# Nanobody replacements against an Actinomycetota O-methyltransferase

Target, an O-methyltransferase from Actinomycetota: MNGIIRREVERYAEEHTTPPPPHLLALAEQTREKLSSPQMMTGPVEGRFLEMLVFASRARRVLEIGTFSGYSSLSMAAGLTAGGHIISCEIDPEVAEVARGHIAASPYADRIEIRVGPALDTVAELAGPFDLVFIDADKVVYRDYLEAVLPKLSERGLIAFDNTLWSGRVVDQIEPDERTRALIELNDTLRADPRVVCVQLTVRDGITLVRRASHT

Starting nanobody, numbered sequentially like the target: QVQLQESGGGSVQPGGSLTLSCAASGYTFGHYLMGWFRQAPGKENEGVAAINVRIGLATYADSVKGRFTISRDNAKDTVYLRMNSLKPEDTAIYYCASFYWSSSSGGPYFYWGQGTQVTVSS

Predicted complex (target, then binder):
């Protein structure tokens, strides 16, 4: 199965995106050594997209659900306003320690805090508002994350769900597995939810952006 | 298969300059990012500089900005790292790398040179 878009077009876009800074390239190399699923890293196009989103929104408080290697955390940190900060949730303490090492070796060590544990518990403890929430964790939990973060979103804040096209499996002609079904249900829920306005982008494995439709 | 050969390492006094070269052979259509990494004794690899060889845009580690310059000569399939104002902290083995991301095969691929020693005596 080919990717979501033609491989040649995807490569052209990668080649015409500002290269990752050296600390992200070092992170990518170390992730292949230290973690079992390096393909889960955000990558250069999506990483710059997230940076641009943080930059353009002038985000001061960013919440990330799913740290993994720290690639997306560090990408977003590059776009922060002065004094801006990221809280990143990671359930696996070993993965969190790897990510902390990458963050410590970057220019953004003071801008990113990792919280270990189930993200729903961490979000429940955190006061809002958040200007940007990036969700890239267990796909079957995405609807619960939506409900937990939407009330803590700032008036002009955004939610970004990663992997919402799931390698195109959302349109396959076969019975979907649990993760695919959960993503289809999320996509349908967001489209019909009067509380939000959403757009689904064909960036890498699909990113769905969500904002409040009006004042709550 | 891409093969990378570094040259230009050596010993220099603090404040001195060196230029490293990395000649690529077997370069294929998909390789557009090249860069330099360094490893000091007992430390993790540190990314130093990277360049998109097709458009010439470069990025640098904060520790070397203003002192190091990465450049390319596409006619020779070679990238360079010009290192000025060298400090003892720059002492390391410097590796050239070529890399790209493949969304279909699961992440970044790295091809490495053999390394060249840079020593800045204190």
């Amino acid at each position: 199965m080919n990717g979501i878009i033609r491989r040649e077009v995807e490569r052209y876009a990668e080649e015409h995106t500002t290269p990752p800074p050296p600390h992200l390239l070092a992170l990518a190399e170390q992730t292949r050594e230290k973690l079992s699923s390096p393909q889960m890293m955000t990558g250069p196009v999506e990483g710059r997209f997230l940076e641009m989103l943080v930059f353009a929104s002038r985000a001061r408080r960013v919440l990330e659900i799913g740290t993994f290697s720290g690639y997306s955390s560090l990408s977003m940190a590059a776009g922060l306003t002065a004094g801006g900060h990221i809280i990143s949730c990671e359930i696996d303490p070993e993965v969190a320690e790897v990510a902390r090492g990458h963050i410590a070796a970057s220019p953004y060590a003071d801008r990113i805090e990792i919280r270990v544990g189930p993200a729903l518990d961490t979000v429940a403890e955190l006061a809002g508002p958040f200007d940007l929430v990036f969700i890239d964790a267990d796909k079957v939990v995405y609807r619960d994350y939506l409900e937990a973060v939407l009330p803590k979103l700032s008036e002009r804040g955004l939610i970004a769900f990663d992997n919402t096209l799931w390698s195109g499996r959302v349109v396959d002609q076969i019975e979907p597995d649990e993760r695919t079904r959960a993503l289809i249900e999320l996509n349908d829920t967001l489209r019909a939810d009067p509380r939000v306005v959403c757009v689904q982008l064909t960036v890498r494995d699909g990113i769905t952006l969500v904002r409040r439709a009006s004042h709550t | 298969q891409v093969q990378l050969q570094e040259s230009g390492g050596g010993s220099v006094q603090p404040g001195g300059s060196l230029t490293l070269s990395c000649a690529a052979s077997g370069y294929t259509f998909g390789h557009y990012l090249m860069g330099w990494f360094r490893q000091a004794p007992g430390k993790e690899n540190e990314g130093v500089a990277a360049i998109n060889v097709r458009i010439g845009l470069a990025t640098y580690a904060d520790s070397v900005k203003g002192r190091f310059t990465i450049s390319r000569d596409n006619a020779k399939d070679t990238v360079y790292l010009r290192m000025n104002s060298l400090k003892p902290e720059d002492t390391a083995i410097y590796y050239c790398a070529s890399f790209y991301w493949s969304s279909s095969s699961g992440g970044p691929y790295f091809y490495w040179g053999q390394g060249t020693q840079v020593t800045v005596s204190s």

All structures and binding effects described here are computed, not measured.

## Phe110→His

Q: With the starting nanobody as the template, is Phe110→His in CDR3 a predicted gain or loss for binding?

A: A large loss. The template's Phe110 rests against target Ala28, Glu29 and Arg32, whereas the mutant cannot be placed reliably. A smaller, more polar ring probably covers this helix surface poorly.

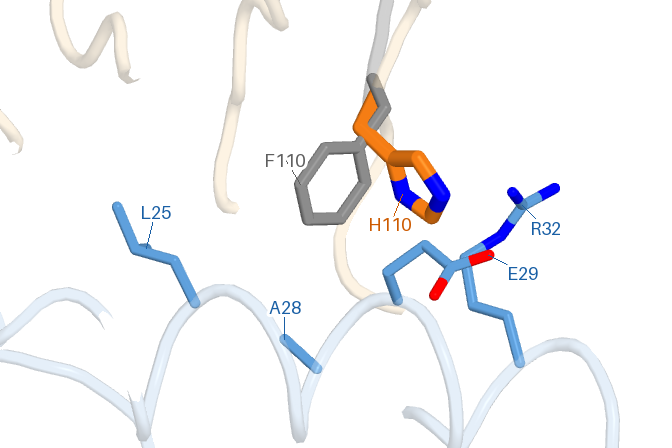
Phe110→His near target Ala28, Glu29 and Arg32, with the old side chain gray, the new one orange and target residues blue. Dashes in these pictures mark polar contacts in a single prediction; the discussion ignores those that don't recur across predictions.

## Gly30→Tyr and Trp101→Val

Q: Should Gly30→Tyr in CDR1 and Trp101→Val in CDR3 let the binder engage more strongly?

A: No, far less strongly, by prediction. Gly30 only grazes target Arg11, but Trp101 spans target Leu25, Ala28, Gly43, Pro44 and Tyr71. The mutant has no dependable pose. Losing the broad indole is a plausible cause, though neither replacement is tested alone.

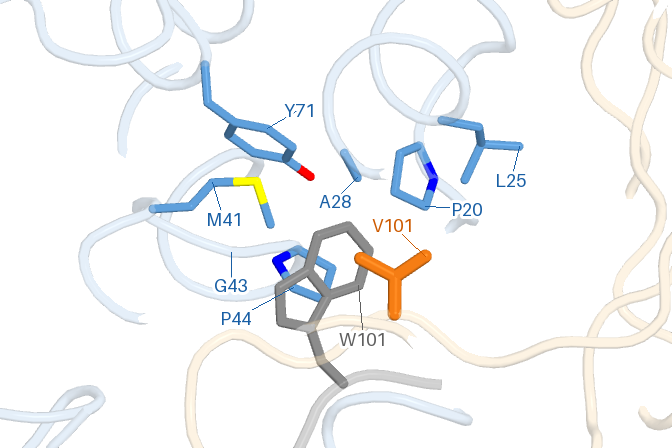
Trp101→Val beside target Leu25, Ala28, Gly43, Pro44 and Tyr71.

## Tyr32→Phe and Phe99→Ser

Q: Would swapping the template for the Tyr32→Phe, Phe99→Ser mutant improve predicted binding?

A: No, it is a major setback. In the template, Tyr32 in CDR1 lies against target Glu14 and Glu15, and Phe99 in CDR3 meets target Leu25. The mutant's position is uncertain. Serine removes a hydrophobic partner for Leu25, but its effect cannot be separated from losing the tyrosine hydroxyl.

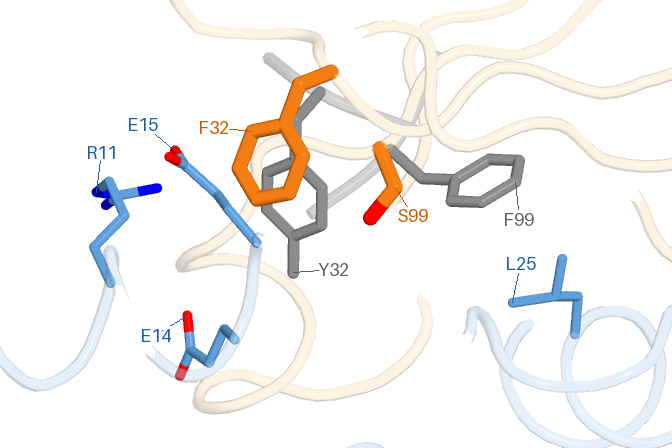
Tyr32→Phe and Phe99→Ser, overlaid on the template's pose, with target Glu14, Glu15 and Leu25.

## Ser103→Ile and Gly107→Leu

Q: Is the CDR3 mutant Ser103→Ile, Gly107→Leu predicted to be affinity-enhancing, affinity-reducing or neutral?

A: Affinity-enhancing, and it becomes the template. Position 103 trades a hydrogen bond to target Glu10 for packing along Arg7, Glu10 and Arg11, whose carbon stems can suit a nonpolar partner. Leu107 meets target Pro38 and Gln39, where glycine hardly reached. Binder Tyr32 gains a hydrogen bond to target Glu14, while binder Phe110 leaves target Arg32. The replacements share the credit.

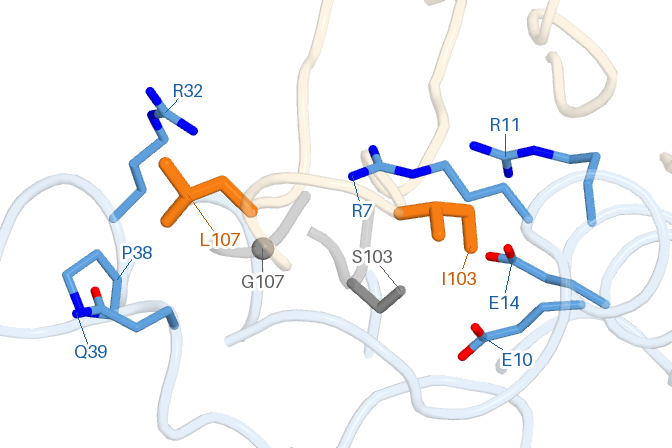
Ser103→Ile and Gly107→Leu with target Arg7, Glu10, Arg11, Pro38 and Gln39.

## Phe99→Tyr and Ile103→Glu

Q: Are Phe99→Tyr and Ile103→Glu together favourable for predicted binding?

A: No, unfavourable. Tyr99 keeps the contact with target Leu25. Glu103 still touches target Arg7 and forms a salt bridge with Arg11, but sits near the negative Glu10. Repulsion may outweigh the bridge, or the added hydroxyl at 99 may fit poorly.

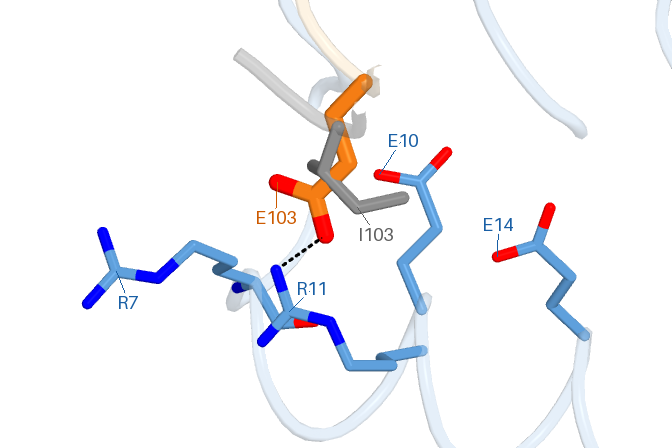
Ile103→Glu among target Arg7, Glu10 and Arg11.

## Pro108→Ala

Q: With Pro108→Ala in CDR3, would the binder be expected to hold on more firmly?

A: No, less firmly. Pro108 sits against target Ala28 and Met41, and its backbone hydrogen-bonds to Arg32. Alanine only brushes all three, suggesting it is too small for this site.

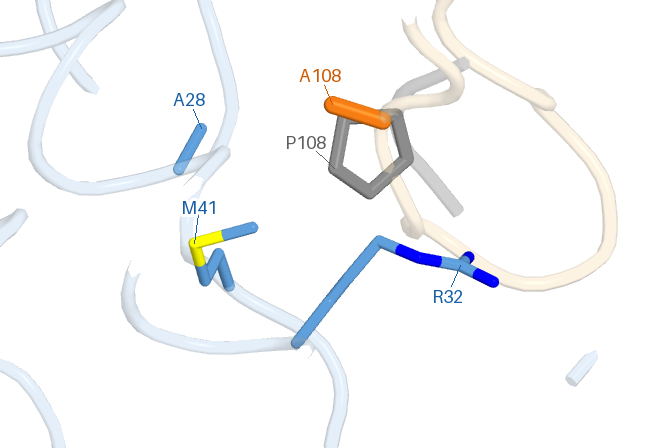
Pro108→Ala near target Ala28, Arg32 and Met41.

## Pro108→Phe

Q: Is Pro108→Phe a predicted gain or loss?

A: A gain, carried into the template. Phe108 keeps proline's backbone bond to target Arg32 and its contact with Ala28, and reaches Leu25, Pro44 and Tyr71. The ring appears to fill a hydrophobic patch better. Meanwhile, binder Trp101 exchanges target Ala28 for Arg204, and binder Ile103 loses target Arg7.

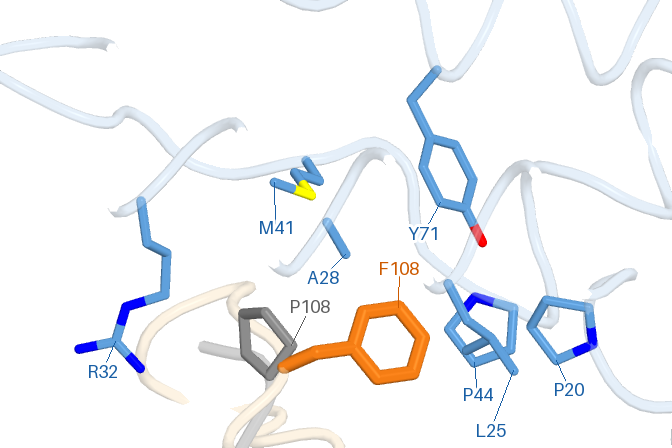
Pro108→Phe with target Leu25, Ala28, Arg32, Pro44 and Tyr71.

## Trp101→Thr and Gly106→Leu

Q: Should Trp101→Thr and Gly106→Leu in CDR3 strengthen engagement?

A: No, predicted binding is much weaker. Trp101 now covers target Glu14, Met41, Gly43, Pro44 and Arg204, with a backbone bond to Arg11. Threonine offers only Pro44 packing and a hydrogen bond to Glu14. Leu106 touches target Arg204 but lacks glycine's backbone bond to Met41. Either loss could matter.

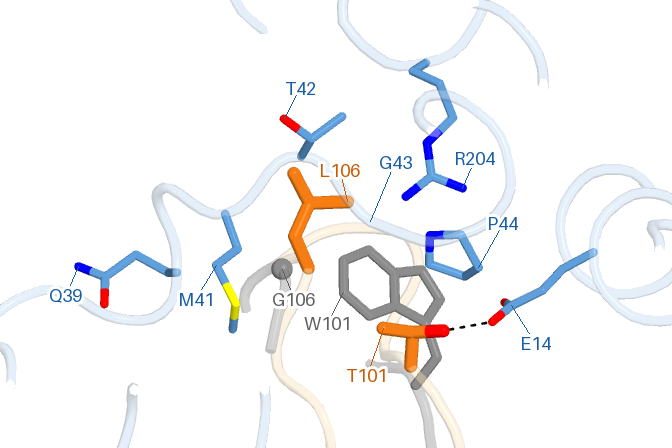
Trp101→Thr and Gly106→Leu with target Glu14, Met41, Pro44 and Arg204.

## Leu33→Gly

Q: Would adopting Leu33→Gly in CDR1 improve predicted binding?

A: No, it is a lateral change, so the template stays. Glycine gives up leucine's contact with target Pro19, and binder Tyr32 disengages from target Glu14 and Glu15. New contacts may compensate: binder Ile55, Thr59 and Tyr100 meet target His16, Pro19 and Arg11, respectively.

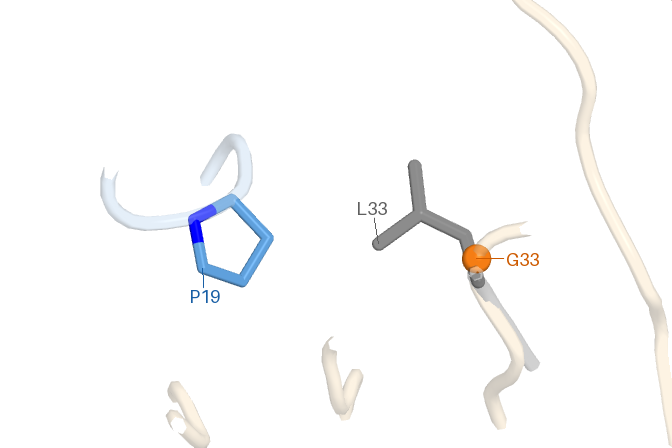
Leu33→Gly beside target Pro19.

## Ser105→Phe

Q: How does Ser105→Phe in CDR3 classify for predicted affinity?

A: Neutral, and it is not kept. Serine and phenylalanine both merely skim target Met1 and Met40, the ring also brushing Gln39. Extra bulk seems to find little to bury here.

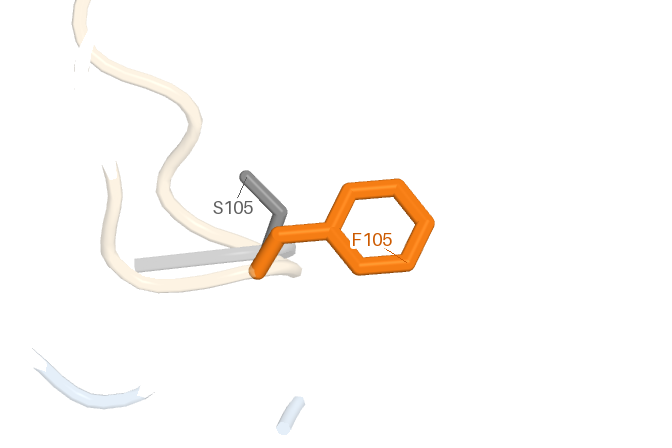
Ser105→Phe, with no target residue close enough to be drawn.

## Tyr32→Arg and Leu57→Lys

Q: Is Tyr32→Arg with Leu57→Lys in CDR2 favourable for predicted binding?

A: It is neither favourable nor harmful, leaving the template unchanged. Arg32 on the binder loses tyrosine's contacts with target Glu14 and Glu15 and forms no lasting salt bridge. Lys57 lies against target Thr18 and Pro19 as leucine does, presumably through its carbon chain.

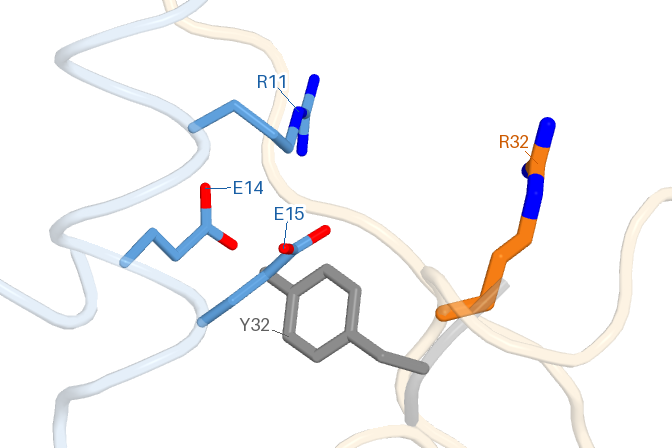
Tyr32→Arg near target Arg11, Glu14 and Glu15.

## Leu57→Gly

Q: With Leu57→Gly, would the modelled hold be firmer?

A: No, about as firm, and the template stays. Position 57 loses target Thr18 and Pro19, while binder Thr59 picks up Pro19 and binder Phe108 reaches target Pro20. The leucine appears dispensable.

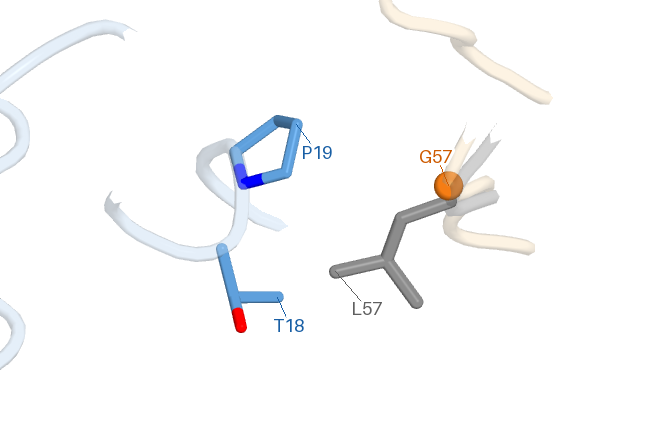
Leu57→Gly beside target Thr18 and Pro19.

## Ser104→Phe and Phe110→Arg

Q: Are Ser104→Phe and Phe110→Arg in CDR3 a predicted gain or loss?

A: A large loss. In the template, Ser104 makes a backbone hydrogen bond with target Met1, and Phe110 covers target Ala28 and Glu29. No trustworthy pose emerges for the mutant. The earlier histidine result casts suspicion on position 110, although Phe104 may contribute.

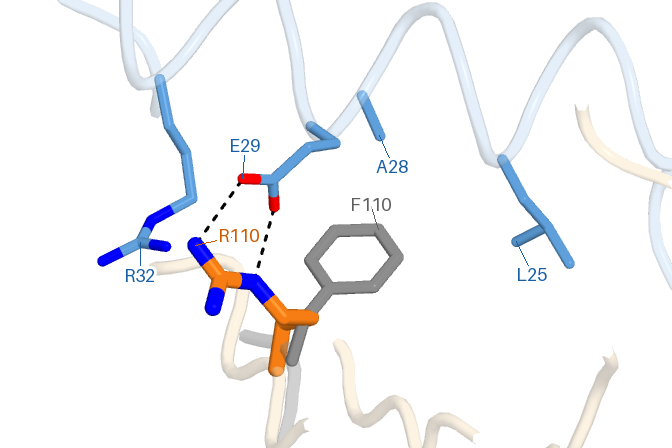
Phe110→Arg near target Ala28, Glu29 and Arg32.

## Phe99→Ile

Q: Should Phe99→Ile let the binder engage more strongly?

A: Yes, more strongly by prediction, and this mutant becomes the template. Both side chains touch target Leu25, so that contact alone does not explain the gain. The smaller hydrophobe may let its neighbours settle: binder Tyr100 gains a hydrogen bond to target Arg11, while binder Thr59 and Phe108 add packing against target Pro19 and Met41, respectively.

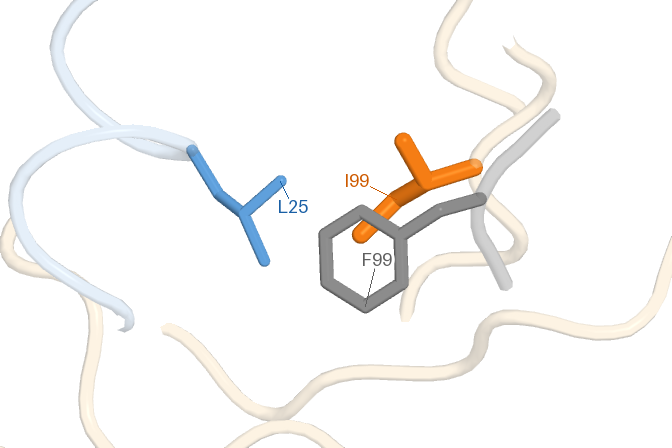
Phe99→Ile beside target Leu25.

## Tyr32→Arg

Q: Would adopting Tyr32→Arg alone improve predicted binding?

A: No, it is a lateral change and is not kept. Tyrosine's hydrogen bond to target Glu14 and its packing against Glu14 and Glu15 disappear, and arginine finds no stable partner. Those contacts seem to contribute little.

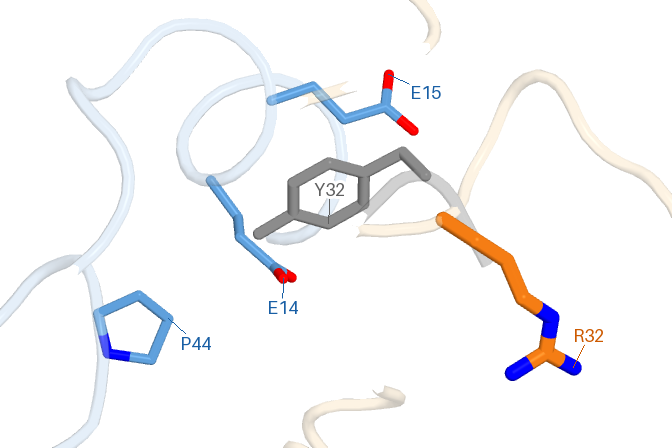
Tyr32→Arg with target Glu14 and Glu15.

## Tyr109→Pro

Q: Is Tyr109→Pro in CDR3 predicted to enhance affinity, reduce it or be neutral?

A: It reduces it sharply. Tyrosine leans on target Arg32, which proline scarcely reaches. Binder Thr59 also loses target Pro19, and binder Trp101 loses target Arg204. Beyond removing an aromatic partner for arginine, proline may distort the loop.

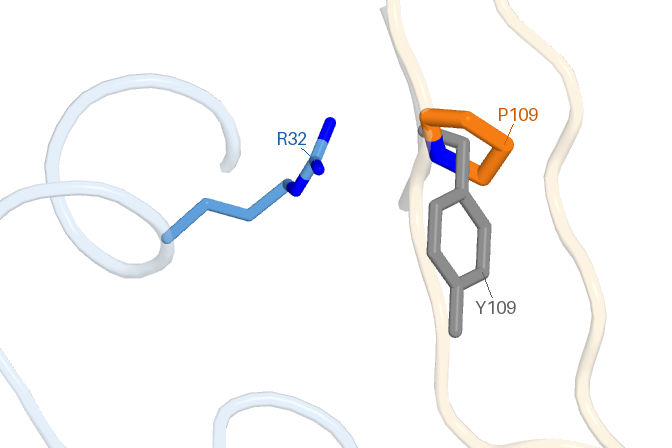
Tyr109→Pro beside target Arg32.

## Gly106→Lys

Q: Is Gly106→Lys favourable for predicted binding?

A: It is neutral, so the template stands. Lysine preserves the backbone bond to target Met41 and adds contacts with Met40, Arg204 and Asp205. Binder Trp101 loses Arg204, however, perhaps cancelling the benefit.

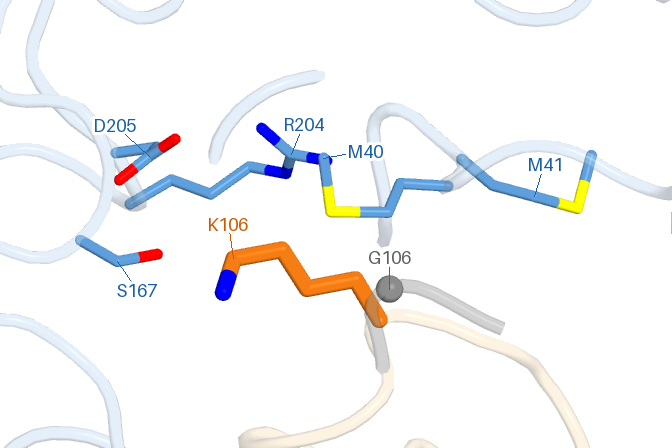
Gly106→Lys with target Met40, Met41, Arg204 and Asp205.

## The resulting design

The best design carries Phe99→Ile, Ser103→Ile, Gly107→Leu and Pro108→Phe. It has a confidently modelled interface and is predicted to bind far better than the start.

Final sequence: QVQLQESGGGSVQPGGSLTLSCAASGYTFGHYLMGWFRQAPGKENEGVAAINVRIGLATYADSVKGRFTISRDNAKDTVYLRMNSLKPEDTAIYYCASIYWSISSGLFYFYWGQGTQVTVSS

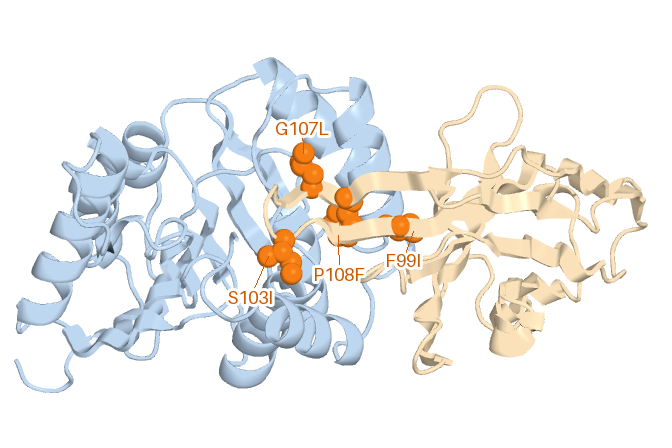
The final complex, with the target pale blue, the binder pale orange and side chains that differ from the start as orange spheres.

## What this target wants

The predictions favor a hydrophobic, aromatic-rich CDR3. Binder Phe108 covers the target patch around Leu25, Ala28, Met41, Pro44 and Tyr71, with binder Trp101 alongside reaching toward Arg204. Phe110 and Tyr109 suit the target helix bearing Glu29 and Arg32. At binder position 99, isoleucine serves better than phenylalanine against target Leu25. Ile103 and Leu107, supported only as a pair, finish against target Glu10 and Arg11, and target Arg32, respectively.

Binder positions 32, 33, 57 and 105 tolerate the single replacements tried without improving, as does 106 when its backbone bond to target Met41 survives. Framework contacts, including binder Glu44's salt bridge to target Lys34, persist but are untested.

The predictions disfavor alanine at 108, proline at 109 and histidine at 110. On evidence from double mutants only, they also caution against shrinking Trp101, serine or tyrosine at 99, arginine at 110, and a negative charge at 103 beside target Glu10.